Client: My target is SdhE, an FAD assembly factor from Shewanella oneidensis: MELMNIARVRWACRRGMLELDVLFQPFVDNVYQDLSDEDKVLFIRLLECEDPELFAWFMGHEVCPDPELARMVVQVRGRAAP

The starting binder is a nanobody: EVQLVESGGGLVQPGGSLTLSCAASGFSITYYIMAWYRQAPGKKRELVAFILLLGVARYMDSVKGRFTISRDNAKNSVYLQMNSLRAEDTAVYYCAAESVVTGEESWGQGTLVTVSS

Predicted complex (target, then binder):
Amino acid sequence: MELMNIARVRWACRRGMLELDVLFQPFVDNVYQDLSDEDKVLFIRLLECEDPELFAWFMGHEVCPDPELARMVVQVRGRAAP
Amino acid sequence: EVQLVESGGGLVQPGGSLTLSCAASGFSITYYIMAWYRQAPGKKRELVAFILLLGVARYMDSVKGRFTISRDNAKNSVYLQMNSLRAEDTAVYYCAAESVVTGEESWGQGTLVTVSS
């Protein structure tokens, strides 16, 4: 049975934008639970960013100005690419 | 001792407004996903809204545009602003906290909201 907080995080991963959903859904399903406490908090902070910002960061159009969030962007993107 | 205490419930006419408050003690809500649930007589408890760590919120479809969840980490409190209330909103409303880190859940005892003319 899925924990309540994971259900909330999974709901927040559903952006309605295919480019983001294909990155977030596998990450929450396969990686999130095994993250450190600090990285779980960082992932949730990343989910609180706006879709245009997220899209720009994940597509490499812009660099996330927050170094901690930038590290999480790399983790999520790397999980989907290499 | 971890506690969540709801307040602000009461009797209100259809179309009216109420603000529910949830005060946490014994822990900081900073790393908790906060939520409001409700349970009408004879029905299952249902999620109304939740709010992530920095303020991004999600709502069940039937309350979107009418209800607003917010958090004030400095006051260790969570709120539910309920506008355009309807009879079907009548329920006991519960505040809940879920730790991002541990998955541990805490629940309040509830506050009754009755929407009736």

Where does it sit?

Consultant: On a mostly helical patch. Numbering each chain sequentially, the binder's Leu47 and Phe50 lie against target Arg8 and Trp11. CDR2 residues 52 to 56 gather around target Glu48, offering backbone hydrogen bonds, and reach target Ile44 and Arg45. CDR3 covers target Met4, Asn5, Asp37, Lys40, Val41 and Ile44. The structures, and every verdict on whether binding rises, falls or holds, are computed rather than measured.

Client: How does the mutant with Val101Ser and Gly103Ser bind compared with the start?

Consultant: More tightly, by prediction, so it becomes the current lead. In CDR3, Ser101 keeps valine's contact with target Asp37, while Ser103 meets target Leu3 where glycine only grazed target Asn5. Binder Leu53, Glu98 and Thr102 also gain contacts with target Val41, Arg8 and Asn5, respectively. The loop may sit better, but neither replacement can be credited alone.

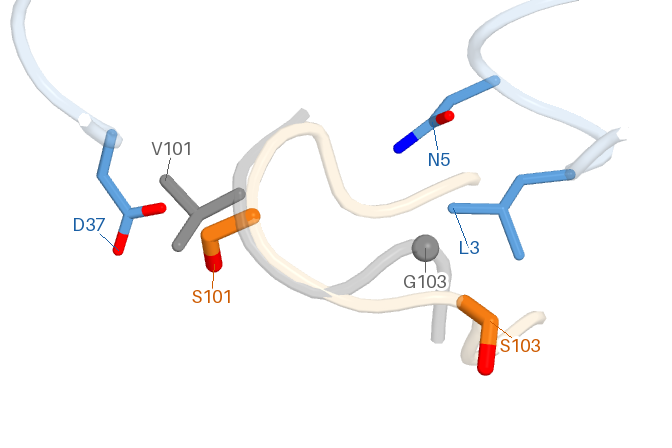
Val101Ser and Gly103Ser, with old side chains gray, new ones orange, and target Leu3, Asn5 and Asp37 blue. Dashes in these pictures mark polar contacts in a single prediction; the discussion ignores those that don't recur across predictions.

Client: Would Glu98Gln make a stronger or a weaker candidate?

Consultant: Far weaker, the predictions suggest. In the current lead, Glu98 of CDR3 rests against target Met4 and forms a salt bridge with target Arg8. Glutamine has a similar shape without the charge, and the mutant cannot be placed reliably, so the charge probably matters.

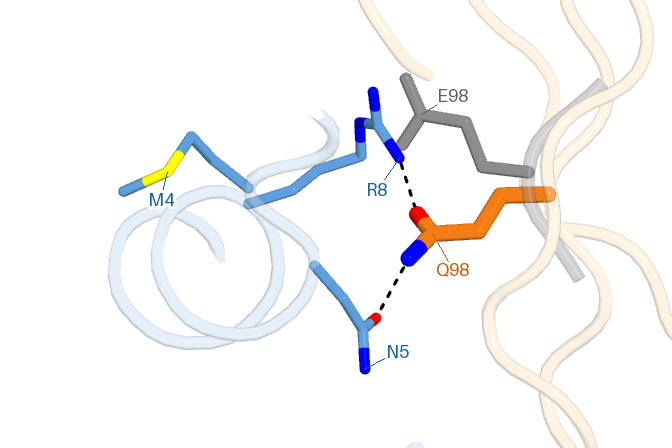
Glu98Gln with target Met4, Asn5 and Arg8.

Client: Is Val56Gly with Arg58Lys a favourable change?

Consultant: No, it is predicted to be unfavourable. In CDR2, Gly56 keeps the backbone hydrogen bond to target Glu48 but loses valine's packing there. Lys58 still lies against target Trp11, while binder Leu53 and Thr102 lose their recently gained contacts. The missing side chain at 56 is a plausible cause, though this pair cannot establish that.

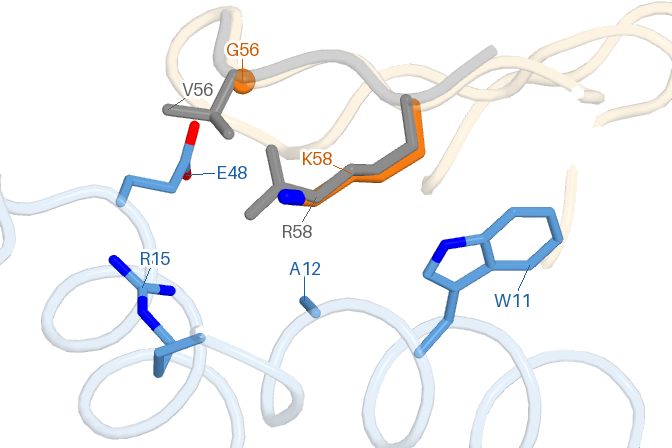
Val56Gly and Arg58Lys with target Trp11, Arg15 and Glu48.

Client: What happens to binding with Glu98Ser?

Consultant: It is expected to fall sharply. Serine is short and neutral, unable to reproduce the salt bridge to target Arg8, and again no dependable arrangement emerges. Polarity alone appears insufficient here.

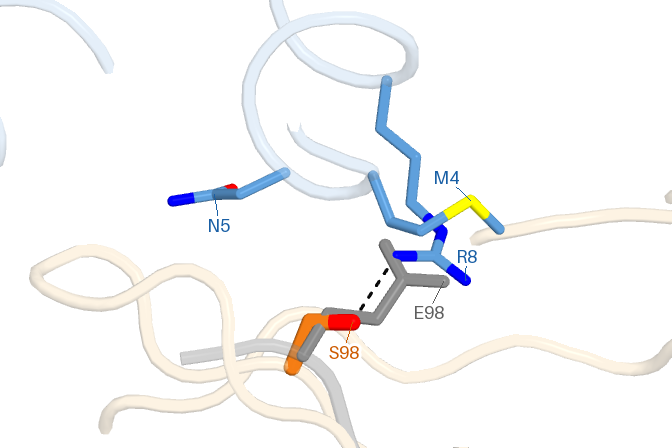
Glu98Ser with target Met4, Asn5 and Arg8.

Client: How does Glu105Gly compare with the current lead?

Consultant: Its predicted binding is about the same, so it is not adopted. This CDR3 position stops touching target Met4, and contacts with target Asn5, Ile44 and Arg45 are lost elsewhere. Binder Ser103 meanwhile picks up target Met1 and Glu2, which may compensate.

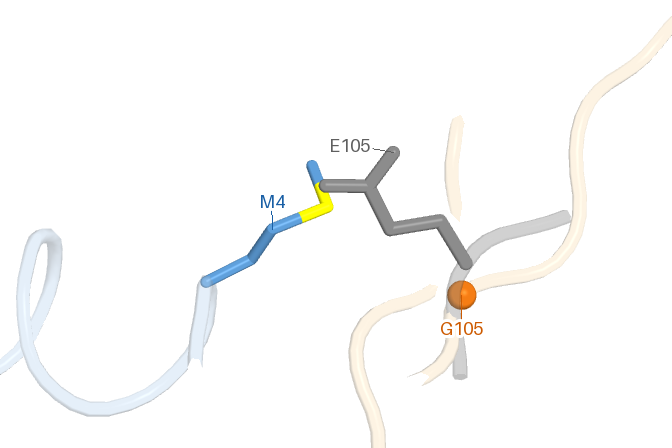
Glu105Gly with target Met4.

Client: And Glu105Thr, stronger or weaker?

Consultant: Weaker, as modelled. Threonine only brushes target Met4, where the longer glutamate packed, and binder Thr102 loses its backbone hydrogen bond to target Asn5. Since glycine is tolerated here, reduced contact with that methionine cannot be the whole explanation.

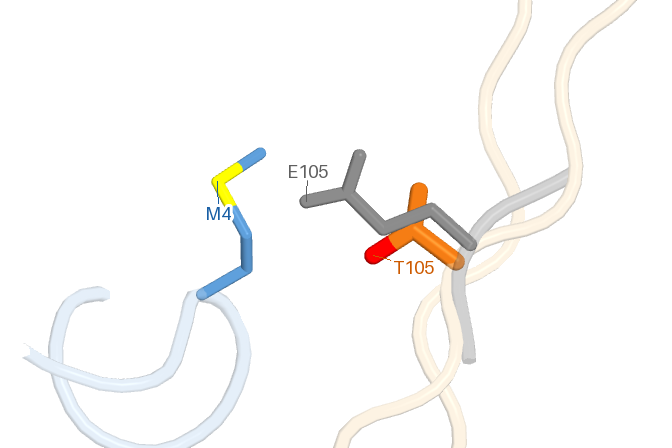
Glu105Thr with target Met4.

Client: Is combining Val56Thr, Ser101Thr and Glu105Thr favourable?

Consultant: Yes, slightly, in the predictions, and all three enter the current lead. Thr56 resembles valine in shape and keeps its contacts with target Glu48, while its hydroxyl adds a hydrogen bond. Thr101 stays against target Asp37, and Thr105 now does pack against target Met4. The added bond may help, but it is not isolated. Glu105Thr, unfavourable alone, may depend on its company.

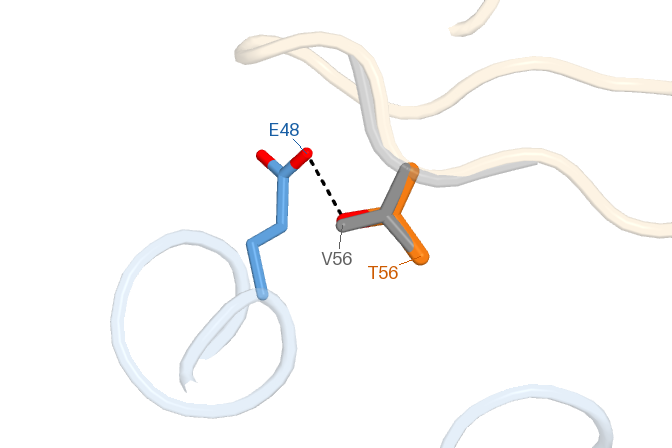
Val56Thr with target Glu48.

Client: What happens with Thr30Ser, Thr56Gly and Thr101Val?

Consultant: Computed binding goes down. Position 30 in CDR1 has no lasting target contact either way, and Val101 still meets target Asp37. Gly56 gives up both packing and the side-chain hydrogen bond with target Glu48, and contacts with target Trp11 and Met4 thin out elsewhere. Both glycine mutants suggest that position 56 needs a side chain, though each carries other replacements.

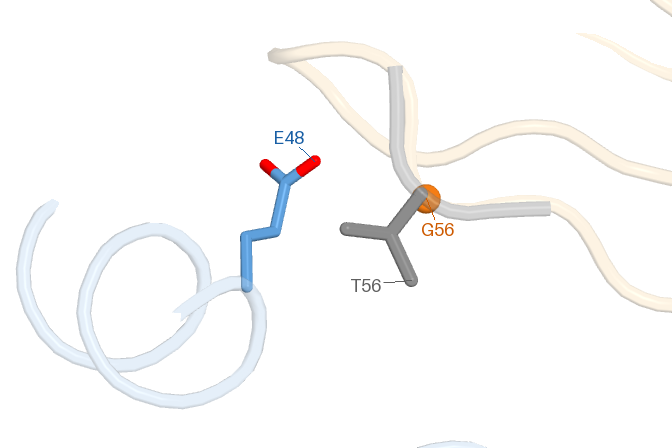
Thr56Gly with target Glu48.

Client: How does the mutant with Ile33Asp, Leu54His and Ser99Asn bind?

Consultant: Far more weakly than the current lead, by prediction. Ile33 in CDR1 normally lies against target Arg8, Leu54 against target Arg45 and Glu48, and Ser99 makes a backbone hydrogen bond to target Asn5. Trading hydrophobic packing for polar groups may be costly, but the mutant's placement is too uncertain to assign blame.

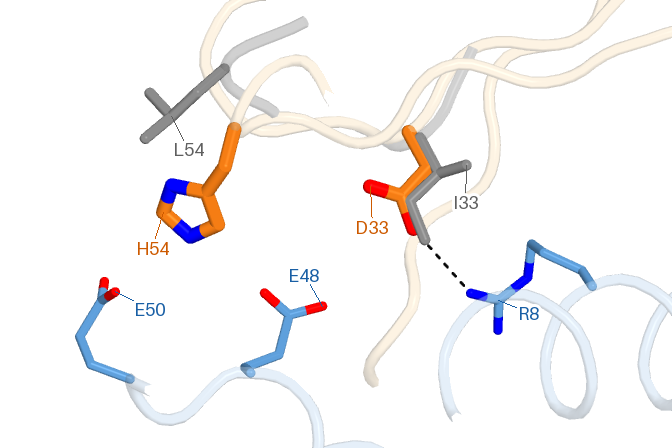
Ile33Asp and Leu54His with target Arg8, Glu48 and Glu50, the old binder laid onto the new pose.

Client: Would Arg58Lys alone be stronger or weaker?

Consultant: Slightly stronger, as modelled, and it joins the current lead. Lysine preserves the packing against target Trp11 without arginine's close approach to the positive target Arg15, probably easing repulsion. This also points to Val56Gly as the liability in the earlier pair.

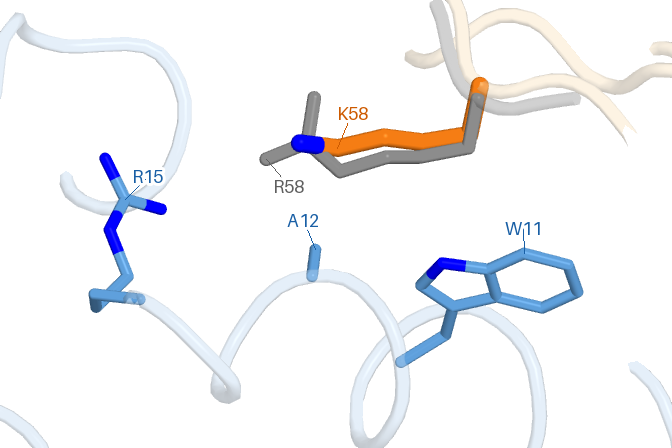
Arg58Lys with target Trp11, Ala12 and Arg15.

Client: Is Thr102Ser favourable?

Consultant: Yes, a slight gain is predicted, and it is carried forward. Neither residue at this CDR3 position holds a consistent target contact, and binder Glu98 loses its packing against target Asn5. The contacts do not explain the gain.

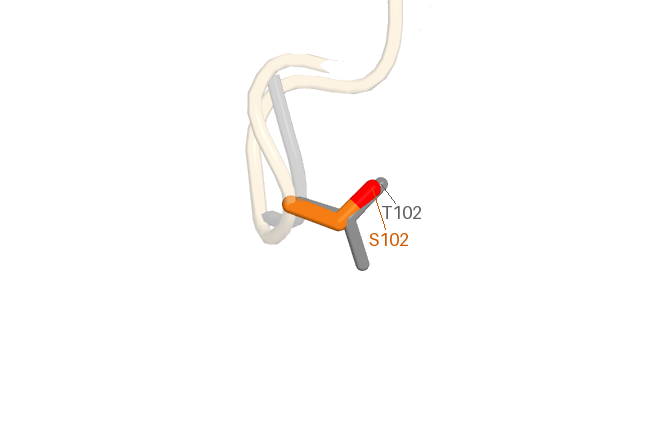
Thr102Ser, with no target residue near enough to draw.

Client: What happens with Thr101Ser?

Consultant: Predicted binding drops steeply. Serine still touches target Asp37, but binder Tyr31, Glu98 and Val100 lose packing against target Val41, Met4 and Lys40, respectively, despite new contacts elsewhere with target Ala12 and Asn5. Threonine's methyl group may help shape the loop. Serine served in an earlier lead, so any such need seems to depend on the surrounding sequence.

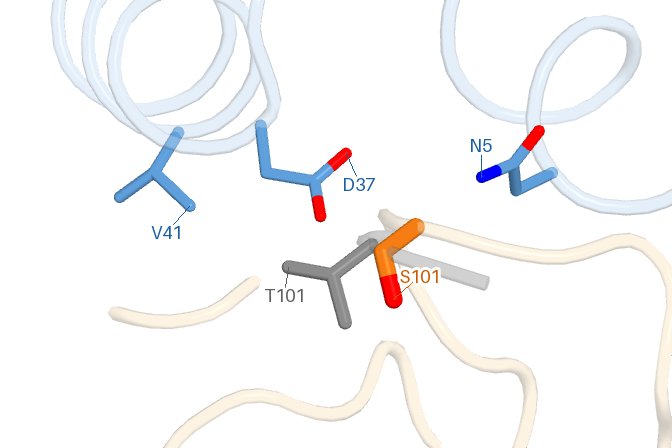
Thr101Ser with target Asn5, Asp37 and Val41.

Client: How does Leu54Gly with Thr56Ser compare?

Consultant: It is modelled as binding more weakly than the current lead. Gly54 loses leucine's packing against target Arg45 and Glu48, and Ser56 lacks threonine's side-chain hydrogen bond to that glutamate. Both keep their backbone bonds, but binder Leu53 lets go of target Ile44 and Glu48. Smaller side chains may leave CDR2 too flexible.

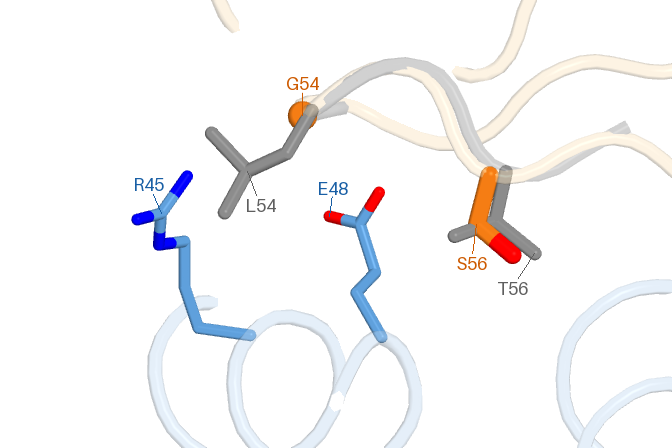
Leu54Gly and Thr56Ser with target Arg45 and Glu48.

Client: Would Val100Trp be a stronger or a weaker candidate?

Consultant: Much weaker, by prediction. Val100 in CDR3 fits against target Lys40 and Ile44, whereas the tryptophan mutant finds no trustworthy position on the target. Its large ring probably exceeds the space available.

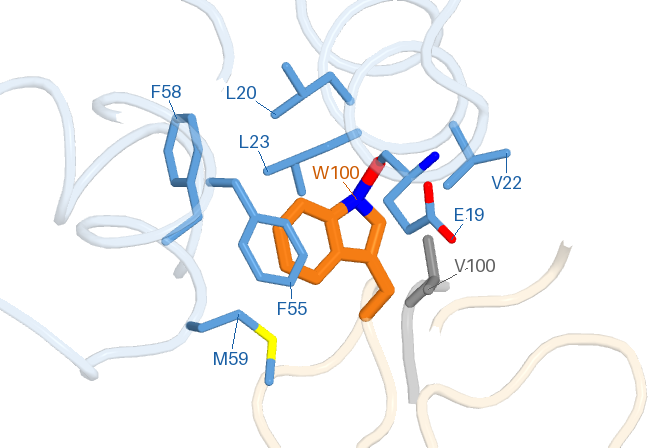
Val100Trp with target Glu19, Leu20, Leu23, Phe55 and Phe58, the old binder laid onto the new pose.

Client: Are Leu53Phe, Lys58Arg and Ser99Gly favourable together?

Consultant: No, the computed effect is unfavourable. Phe53 adds contact with target Val41, and Gly99 keeps the backbone bond to target Asn5. Arg58 bonds to the backbone of target Ala12 but again approaches target Arg15. Packing against target Arg45, Lys40 and Met4 is lost elsewhere. Those losses and renewed repulsion may outweigh the additions.

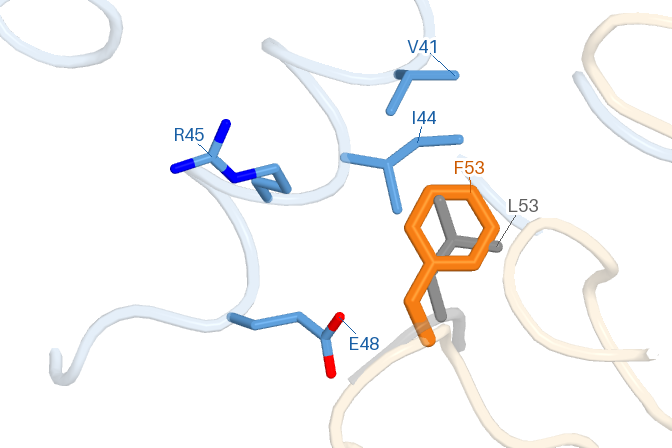
Leu53Phe with target Val41, Ile44, Arg45 and Glu48.

Client: What happens with Ile33Tyr, Leu52Lys and Leu54Tyr?

Consultant: Binding is expected to fall greatly, and no reliable complex emerges. In the current lead, Leu52 lies against target Ile44 and Glu48, Ile33 against target Arg8, and Leu54 against target Arg45 and Glu48. A charge beside the target's isoleucine, or bulky rings replacing aliphatic side chains, could disrupt the fit, but the effects cannot be separated.

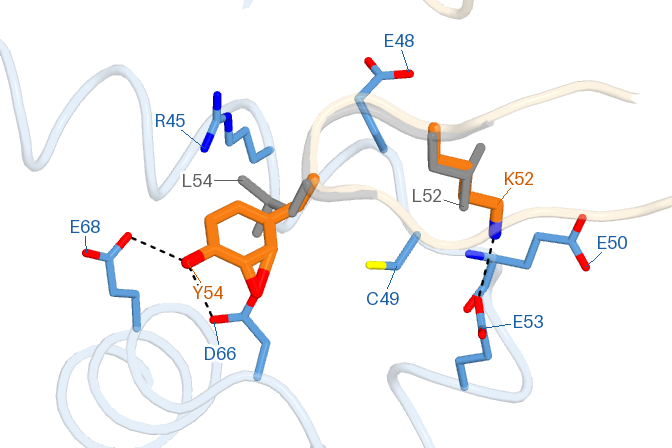
Leu52Lys and Leu54Tyr with target Arg45, Glu48, Glu50 and Glu53, the old binder laid onto the new pose.

Client: Which design is best overall?

Consultant: The current lead, carrying Val56Thr, Arg58Lys, Val101Thr, Thr102Ser, Gly103Ser and Glu105Thr: EVQLVESGGGLVQPGGSLTLSCAASGFSITYYIMAWYRQAPGKKRELVAFILLLGTAKYMDSVKGRFTISRDNAKNSVYLQMNSLRAEDTAVYYCAAESVTSSETSWGQGTLVTVSS

Its predicted binding is far better than the starting design's, with moderate confidence in the modelled interface.

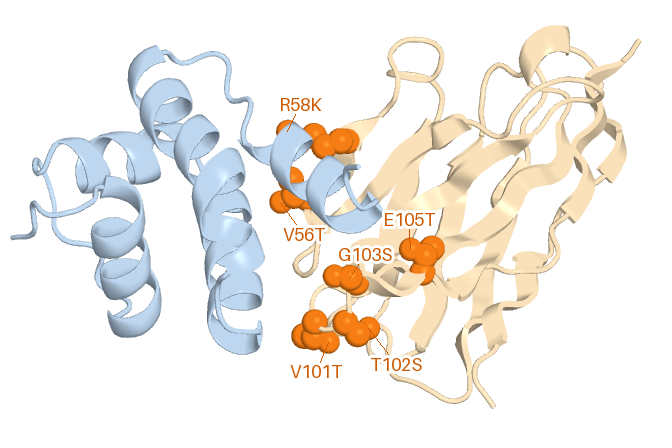
The final complex, with the target pale blue, the binder pale orange, and side chains that differ from the start as orange spheres.

Client: So what does this target want from a binder?

Consultant: The predictions favour a negative charge at binder position 98, where glutamate pairs with target Arg8. Binder Ile33, Leu47 and Phe50 pack around that arginine, and Tyr37 hydrogen-bonds to it. At 58, lysine is slightly preferred to arginine, covering target Trp11 without crowding target Arg15.

Around target Ile44, Arg45 and Glu48, they favour a CDR2 with leucines at 52 to 54, backbone hydrogen bonds to the glutamate, and a threonine at 56 that both packs and bonds, though that evidence comes from combined replacements. In CDR3, they favour compact, branched side chains: Val100 against target Lys40 and Ile44, and Thr101 against target Asp37.

They argue against neutralising binder position 98, putting a bulky ring at 100, or trimming 101 to serine in the final loop. Less certainly, they disfavour glycine at 54 or 56, and charged or aromatic replacements at 33, 52 and 54.